# Reading a nanobody interface, variant by variant

The target is a nucleotidyltransferase domain-containing protein from Cyanophyceae: MLKNIKLPMVEIAQFCQRWNLTEFALFGSVLRDDFCSDSSDIDVMIQFHPDAYAAFKGLDYFGALDQMEAELKSLFARDVDIIVRSSIEKSPNYLRRREILSTAKVIYDSSGSSRSV

The starting binder is a nanobody (VHH): DVQLVESGGGVVQPGGSLRLSCVASGYAVSDWITGWYRQAPGKEREKVAHILPDGGTHYADSAKGRFTISRDESKNTVYLQMNSLRPEDTAAYYCRALEVEYFQSYWGQGTLVTVSS

In silico complex, binder last:
């Protein structure tokens, strides 16, 4: 259980299934003591199932991103910043890549398991 | 690293014009989707326009006929030409880029536009 927020685990799992995600993880200040409960954004790292990219072909990609962000804002009652794991894994910014990947806490994966927080 | 730097905001009278610039680095503006968003005080952030890799353009209803998105590949810059400005166009304007292969987006810092008499 995270000390900074109560996680809506059922709704997170439903979100991941709707958007065909294989992973949902938290990182950044929400995991640390410097999280400001009345002002901090939630940092989220996701990973899409390979088939999810095919479903986006020919769509308004910004519209899809806007919808995902709106749904997460409703679930967490604050703004949510989304990054994608595969994009971070290929980032040339070694220090940011290492920090995010080594500290992120996976709370949903493709097995359908909710991970203990 | 991907960076987006907006400029060209300012104060203008109703009916006036401004051109916003978004200088991109870390990607070629012809390879990704780049767009403009805005956020008025007390309102949700909204898409204004975007330009596709193939040069196709798309506009929100509030922008059609008054705003034009374009790009200059030699300067790696995306523009928003705003004409016939109204007080309701007052907002912070943000550049957003989307790496389609990984569905990863990036934001600029914003530039403030104020339309007042």
């Amino acid at each position: 259980m995270l000390k900074n927020i109560k996680l809506p685990m059922v709704e997170i799992a439903q979100f991941c299934q709707r958007w065909n995600l294989t992973e949902f993880a938290l990182f950044g200040s929400v995991l640390r003591d410097d999280f400001c409960s009345d002002s901090s954004d939630i940092d989220v790292m996701i990973q899409f199932h390979p088939d999810a990219y095919a479903a986006f072909k020919g769509l308004d990609y910004f519209g899809a991103l806007d919808q995902m962000e709106a749904e997460l804002k409703s679930l967490f009652a604050r703004d949510v910043d989304i990054i994608v794991r595969s994009s971070i894994e290929k980032s040339p910014n070694y220090l940011r890549r290492r920090e995010i990947l080594s500290t992120a806490k996976v709370i949903y994966d493709s097995s359908g398991s909710s991970r203990s927080v | 690293d991907v960076q987006l730097v907006e400029s060209g905001g300012g104060v203008v009278q109703p009916g006036g014009s401004l051109r916003l610039s978004c200088v991109a680095s870390g990607y070629a503006v012809s390879d990704w989707i780049t767009g403009w968003y805005r956020q008025a005080p007390g309102k949700e952030r909204e898409k204004v326009a975007h330009i596709l890799p193939d040069g196709g353009t798309h506009y929100a209803d509030s922008a059609k006929g008054r705003f034009t998105i374009s790009r200059d590949e030699s300067k790696n810059t995306v523009y928003l030409q705003m004409n016939s400005l109204r007080p309701e166009d007052t907002a912070a304007y943000y550049c957003r880029a989307l790496e389609v292969e990984y569905f990863q987006s990036y934001w600029g810092q914003g530039t403030l536009v104020t339309v007042s008499s």

The site centers on the target's hydrophobic Phe48, Phe56, Tyr61, Phe62 and Leu65, bordered by acidic Asp66 and Glu69 and by polar Ser86, Ser87 and Lys90. The nanobody meets it mainly with its CDR3 loop, helped by CDR1, CDR2 and the framework.

Every structure here, and every gain or loss in binding, is computed rather than measured. Numbering runs sequentially along each chain, without an antibody scheme. Mutations are always in the binder, and each variant is built from and compared with the current lead, initially the starting sequence.

## CDR3 and its surroundings

Q: Does R96S+Y102F disrupt the binder's association with the target?

A: Yes, the predicted association is severely disrupted, with no reliable pose. In CDR3, Arg96 forms salt bridges with target Asp66 and Glu69, while Tyr102 hydrogen-bonds to target Lys90. Serine lacks the charge and phenylalanine the hydroxyl, so either loss could matter.

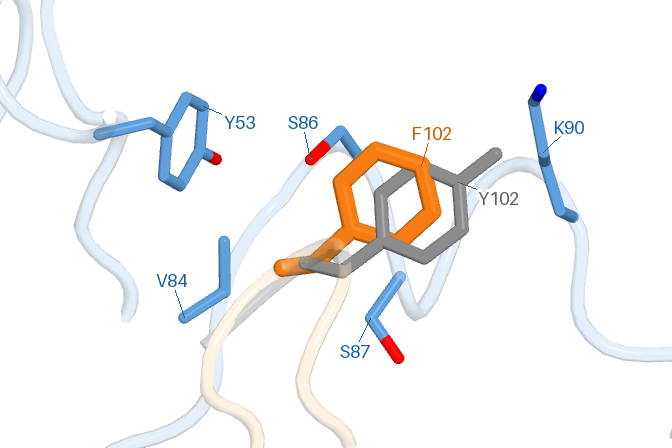
Y102F laid onto the earlier pose near target Ser86, Ser87 and Lys90, with the old side chain gray, the new one orange and target residues blue. The close-ups each come from a single predicted structure, whose polar contacts are dashed; the text follows the consensus of the predictions, so the two can differ.

Q: Would L98F+Y106R be a step backward for this binder?

A: Yes, predicted binding worsens sharply. Leu98 lies against target Tyr61, Phe62 and Leu65, and Tyr106 hydrogen-bonds to target Ser87. A rigid ring at 98 may crowd that patch, but no dependable structure emerges to separate the two effects.

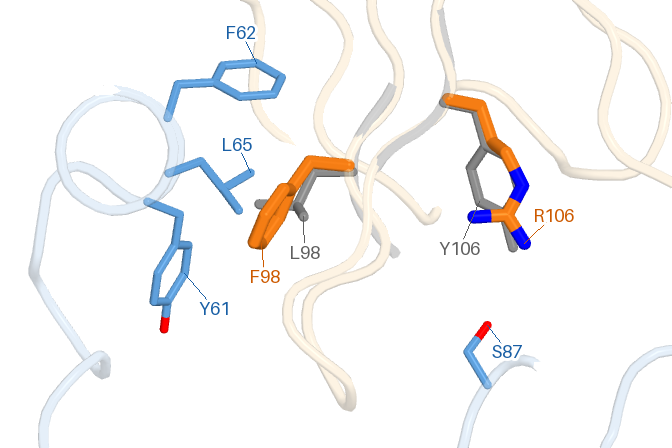
L98F+Y106R laid onto the earlier pose, with target Tyr61, Phe62, Leu65 and Ser87.

Q: Does binding survive A97Y+E101F intact?

A: No, it is predicted to weaken greatly, leaving the pose uncertain. Ala97 only grazes target Phe62, and Glu101 target Tyr53. Such light contacts do not explain the loss, though two new rings might reshape CDR3.

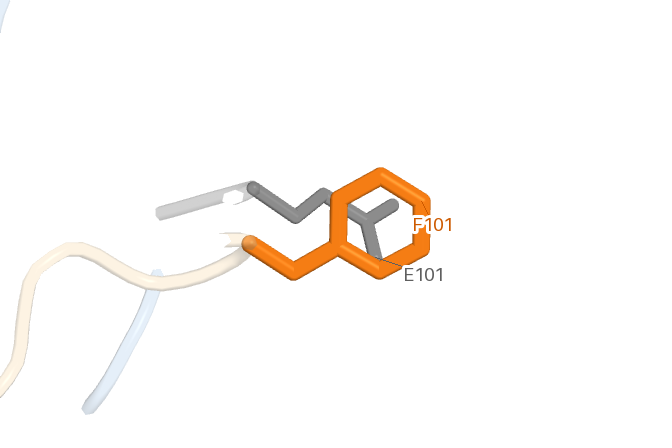
E101F, with no target residue close enough to draw.

Q: Does S105Y+Y106K disrupt association?

A: Yes, heavily: the prediction finds no convincing complex. Ser105 just brushes target Leu65, so tyrosine may not have room there, while lysine replaces the Tyr106 side chain that bonds to target Ser87.

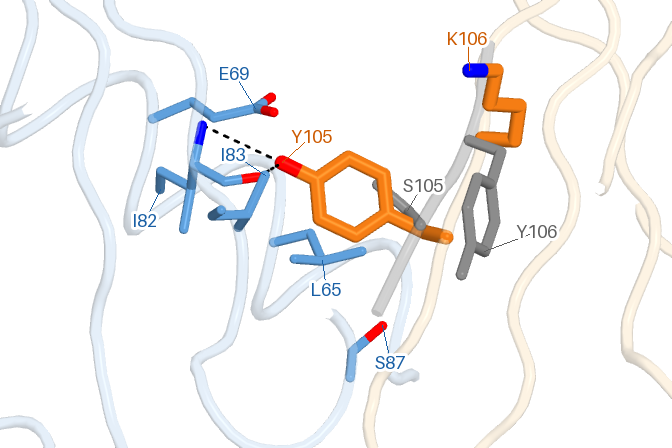
S105Y+Y106K near target Leu65, Glu69, Ile83 and Ser87.

Q: Would G35S+Y102S set the binder back?

A: Yes, far back in predicted binding, with no settled pose. Serine adds a side chain at CDR1's Gly35, which skims target Phe62. At 102, it removes the ring resting on target Ser86, Ser87 and Lys90. Either added bulk or lost packing could be responsible.

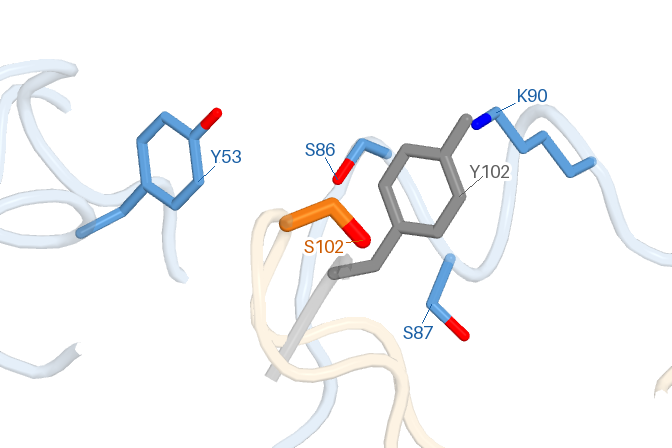
Y102S near target Ser86, Ser87 and Lys90.

## Around the target's aromatic cluster

Q: Does binding come through W32L+I33V intact?

A: Yes, and it is predicted to improve, making this the current lead. In CDR1, Val33 keeps the contacts Ile33 has with target Tyr61 and Phe62, using one carbon fewer. Neither residue at 32 touches the target steadily. Elsewhere, binder Asp1 gains a hydrogen bond to target Ser91. The contacts do not reveal which mutation helps.

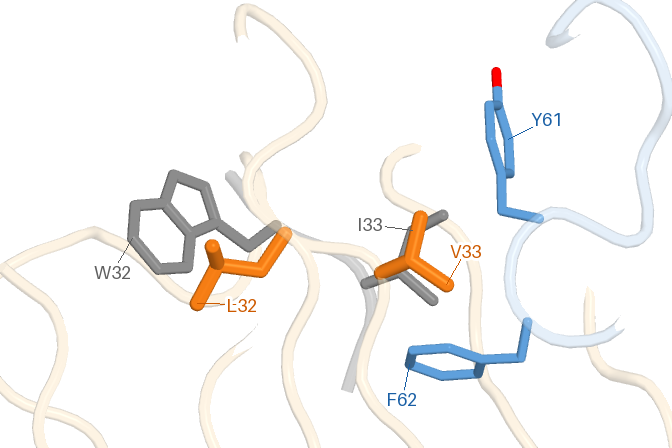
W32L+I33V, with target Tyr61 and Phe62.

Q: Does F103L disrupt association?

A: No, the modelled association is promoted, and Leu103 joins the current lead. Like the phenylalanine, it nestles among target Phe48, Phe56 and Tyr61, but it trades contact with target Leu65 for Tyr53. This lone mutation earns the credit: a smaller, branched hydrophobic side chain apparently fits this aromatic pocket better.

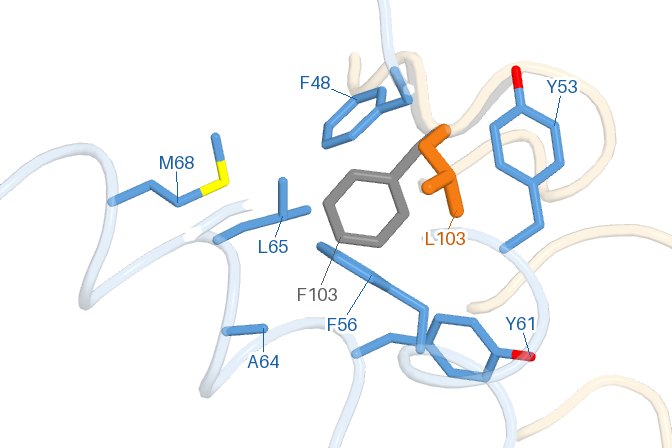
F103L among target Phe48, Tyr53, Phe56, Tyr61 and Leu65.

Q: Would V33P+Y102F be a step backward?

A: Yes, predicted binding drops steeply, and no pose is trustworthy. Proline restricts the backbone where Val33 meets target Tyr61 and Phe62. In the current lead, Tyr102 rests on target Ser86, Ser87 and Lys90 without a hydrogen bond, so a lost hydroxyl is a less obvious explanation.

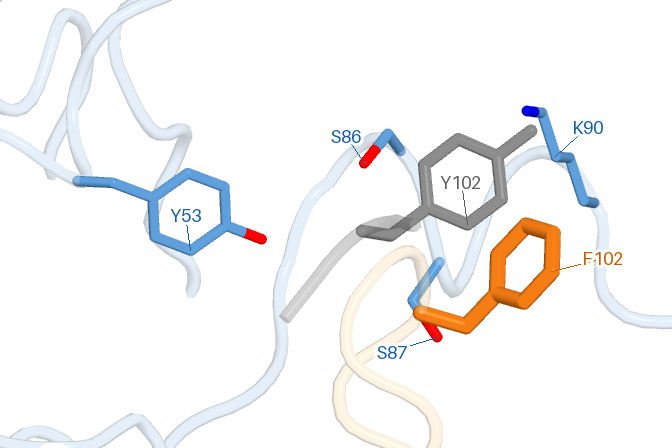
Y102F beside target Ser86, Ser87 and Lys90.

Q: Does binding survive L103Y+Y106K?

A: No, the computed binding is much weaker, with no clear placement. Tyrosine brings bulk and a polar hydroxyl to Leu103's greasy pocket, which may accept them poorly. Lysine again replaces Tyr106, the partner of target Ser87, so the blame cannot be assigned.

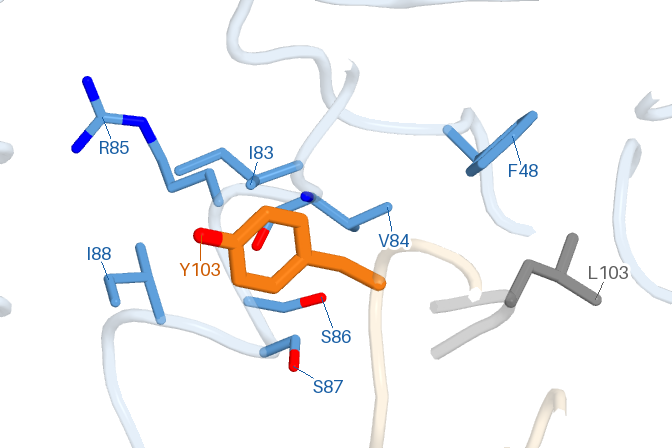
L103Y laid onto the earlier pose, near target Phe48, Ile83, Val84 and Ser87.

Q: Does V33I+L103F disrupt association?

A: Yes, the predicted association weakens, although the complex still forms. Both positions revert to their starting residues. Ile33 touches target Tyr61 and Phe62 as valine does, while Phe103 regains target Leu65 and loses Tyr53, consistent with leucine being the better fit.

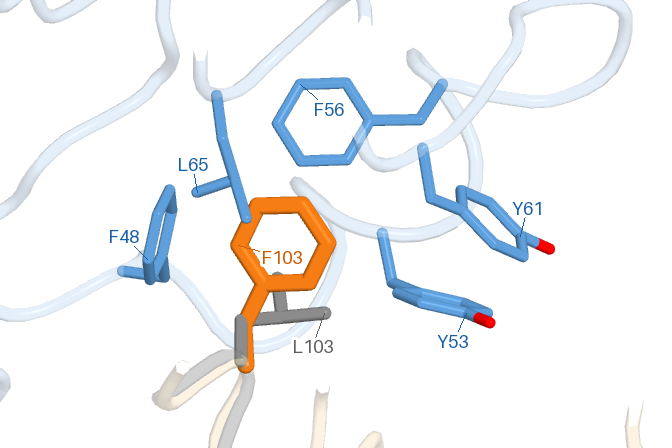
L103F with target Phe48, Tyr53, Phe56, Tyr61 and Leu65.

Q: Would L52Q+L103F be a backward move?

A: Yes, modelled binding worsens. In CDR2, Leu52 scarcely reaches target Tyr61, and glutamine adds only glancing contact with target Leu59 and Asp60. Phe103 again exchanges target Tyr53 for Leu65, which could account for the decline without any effect from Gln52.

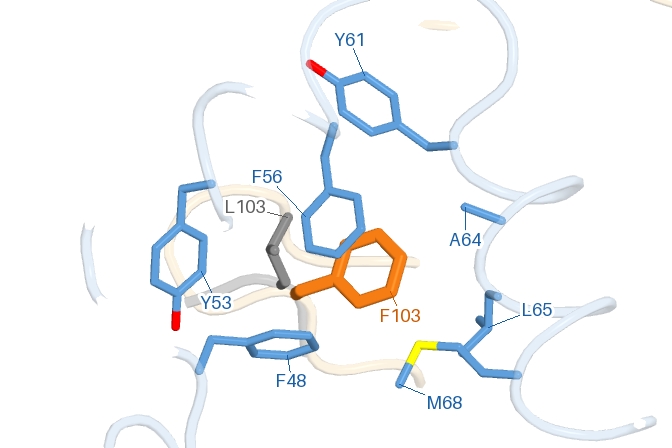
L103F surrounded by target Phe48, Tyr53, Phe56, Tyr61 and Leu65.

Q: Does binding survive H50N+A97I intact?

A: Yes, and the prediction improves, so both mutations enter the current lead. In CDR2, Asn50 leans on target Phe62 as histidine does, while Ile97, like alanine, hardly meets that ring. Binder Asp1 loses its hydrogen bond to target Ser91. These contacts do not explain the gain, though the β-branched isoleucine might steady the base of CDR3.

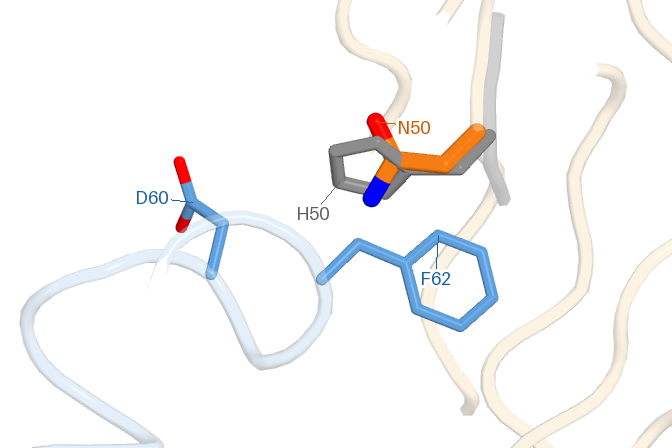
H50N near target Asp60 and Phe62.

## Side chains and backbone in CDR3 and CDR1

Q: Does R96L+Y106L disrupt association?

A: Yes, the predicted disruption is large, leaving no credible pose. Leucine could mimic Arg96's packing against target Phe62 and Leu65, but not its salt bridges to Asp66 and Glu69. Since Tyr106 now only skims target Ser87, the lost charge is the likelier cause.

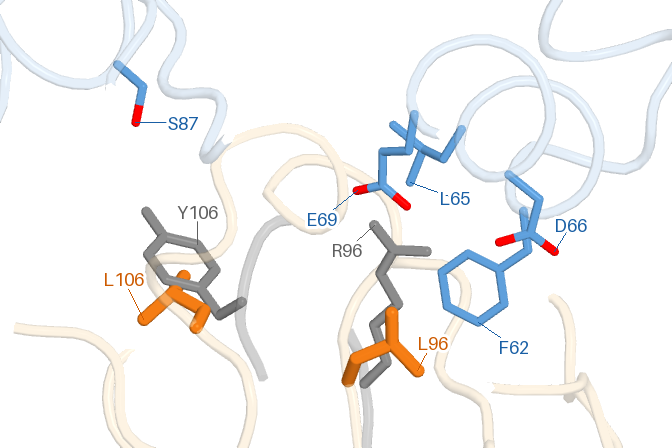
R96L+Y106L laid onto the earlier pose, with target Asp66, Glu69 and Ser87.

Q: Would V33P+L103F be a step backward?

A: Yes, a long one in the prediction, with the pose unresolved. Both mutations alter side chains that meet target Tyr61. Other designs hold a pose with Phe103, so suspicion falls mainly on the proline.

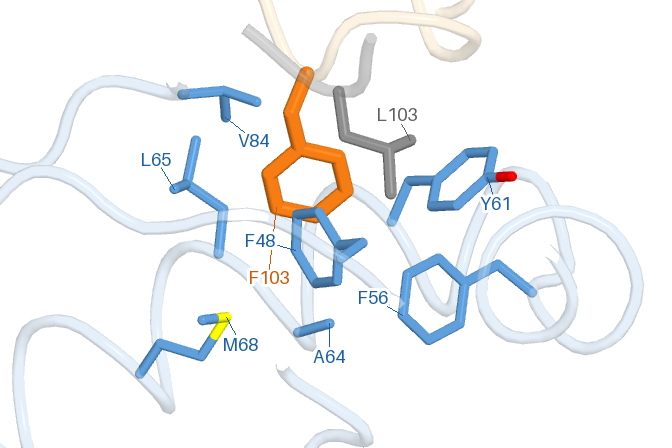
L103F near target Phe48, Phe56, Tyr61 and Leu65.

Q: Does binding survive L103G intact?

A: No, predicted binding falls drastically and the placement becomes unreliable. Glycine offers no side chain to target Phe48, Tyr53, Phe56 and Tyr61, and may also loosen CDR3. Shrinking this residue seems to help only while enough remains to fill the pocket.

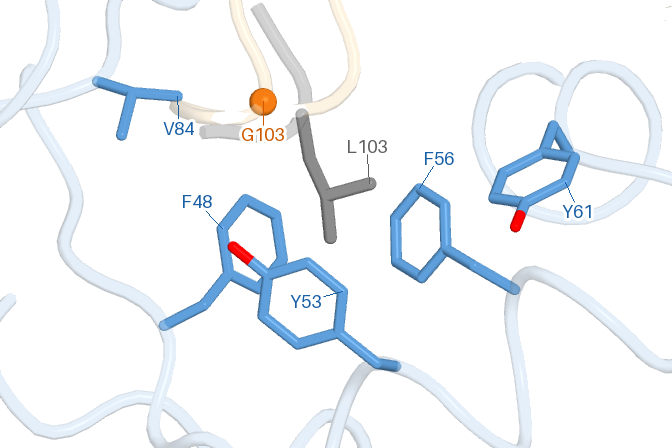
L103G laid onto the earlier pose, with target Phe48, Tyr53, Phe56 and Tyr61.

Q: Does L98P+L103G disrupt association?

A: Yes, severely, with no well-defined complex predicted. Proline replaces the leucine lying against target Tyr61, Phe62 and Leu65, while glycine empties the neighboring pocket. L103G is already damaging alone, so this says little about Pro98.

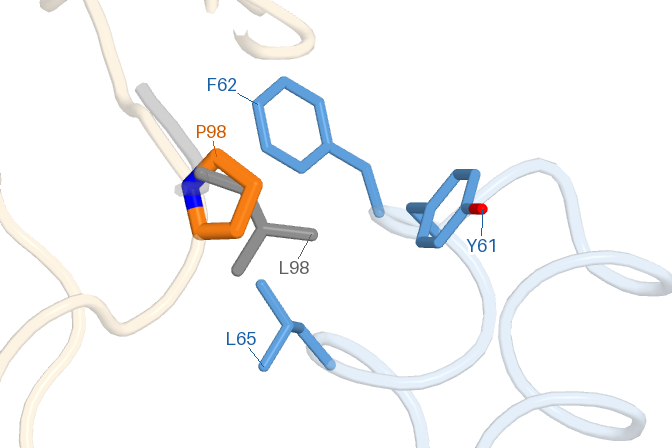
L98P laid onto the earlier pose, beside target Tyr61, Phe62 and Leu65.

Q: Would V33P be a step backward?

A: Yes, binding is expected to worsen greatly, with no dependable pose. Valine and isoleucine both sit against target Tyr61 and Phe62. Proline is similar in size to valine, but lacks a backbone NH and restricts rotation, so it probably distorts CDR1. It could by itself explain the losses in the paired variants containing it.

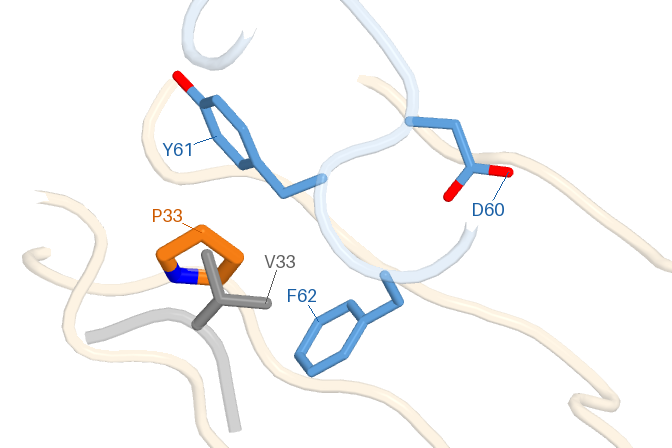
V33P near target Asp60, Tyr61 and Phe62.

## What the target wants

The best design carries W32L+I33V+H50N+A97I+F103L, has a confidently modelled interface, and is predicted to bind far better than the start: DVQLVESGGGVVQPGGSLRLSCVASGYAVSDLVTGWYRQAPGKEREKVANILPDGGTHYADSAKGRFTISRDESKNTVYLQMNSLRPEDTAAYYCRILEVEYLQSYWGQGTLVTVSS

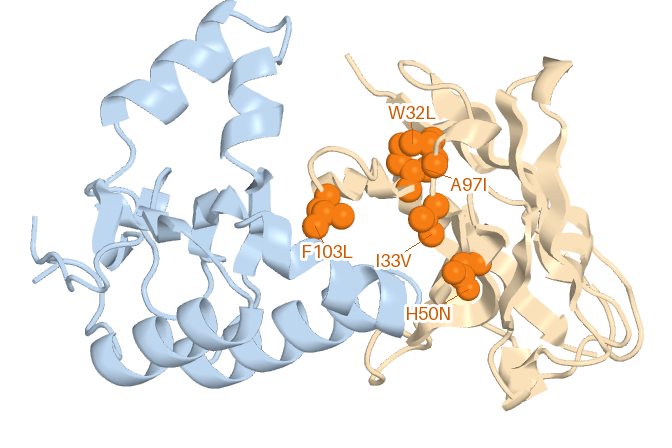
The whole final complex, with the target pale blue, the binder pale orange and side chains that differ from the start as orange spheres.

The predictions favor medium-sized aliphatic side chains against the target's aromatic cluster. The clearest case is binder position 103, where leucine beats phenylalanine and glycine is strongly disfavored. Binder Val33, Leu98 and Val100 cover target Tyr61, while Val33, Leu98, Asn50 and framework Tyr37 and Lys47 surround target Phe62. The binder's Leu32, Val33, Asn50 and Ile97 arrive in pairs, so their individual worth is unknown.

Around this core, the favored design keeps complementary polar groups. Binder Arg96 supplies positive charge to target Asp66 and Glu69, and binder Tyr37 hydrogen-bonds to Asp66. Binder Tyr102 lies over target Ser86 and Ser87 and bonds to Lys90. Binder Gln104 bonds to the backbone of target Val84, and the backbone of binder Glu101 to target Tyr53.

Above all, the predictions argue against proline at binder position 33 and glycine at 103. Replacing Arg96, Leu98, Tyr102 or Tyr106 also looks risky, although that evidence comes only from paired mutations.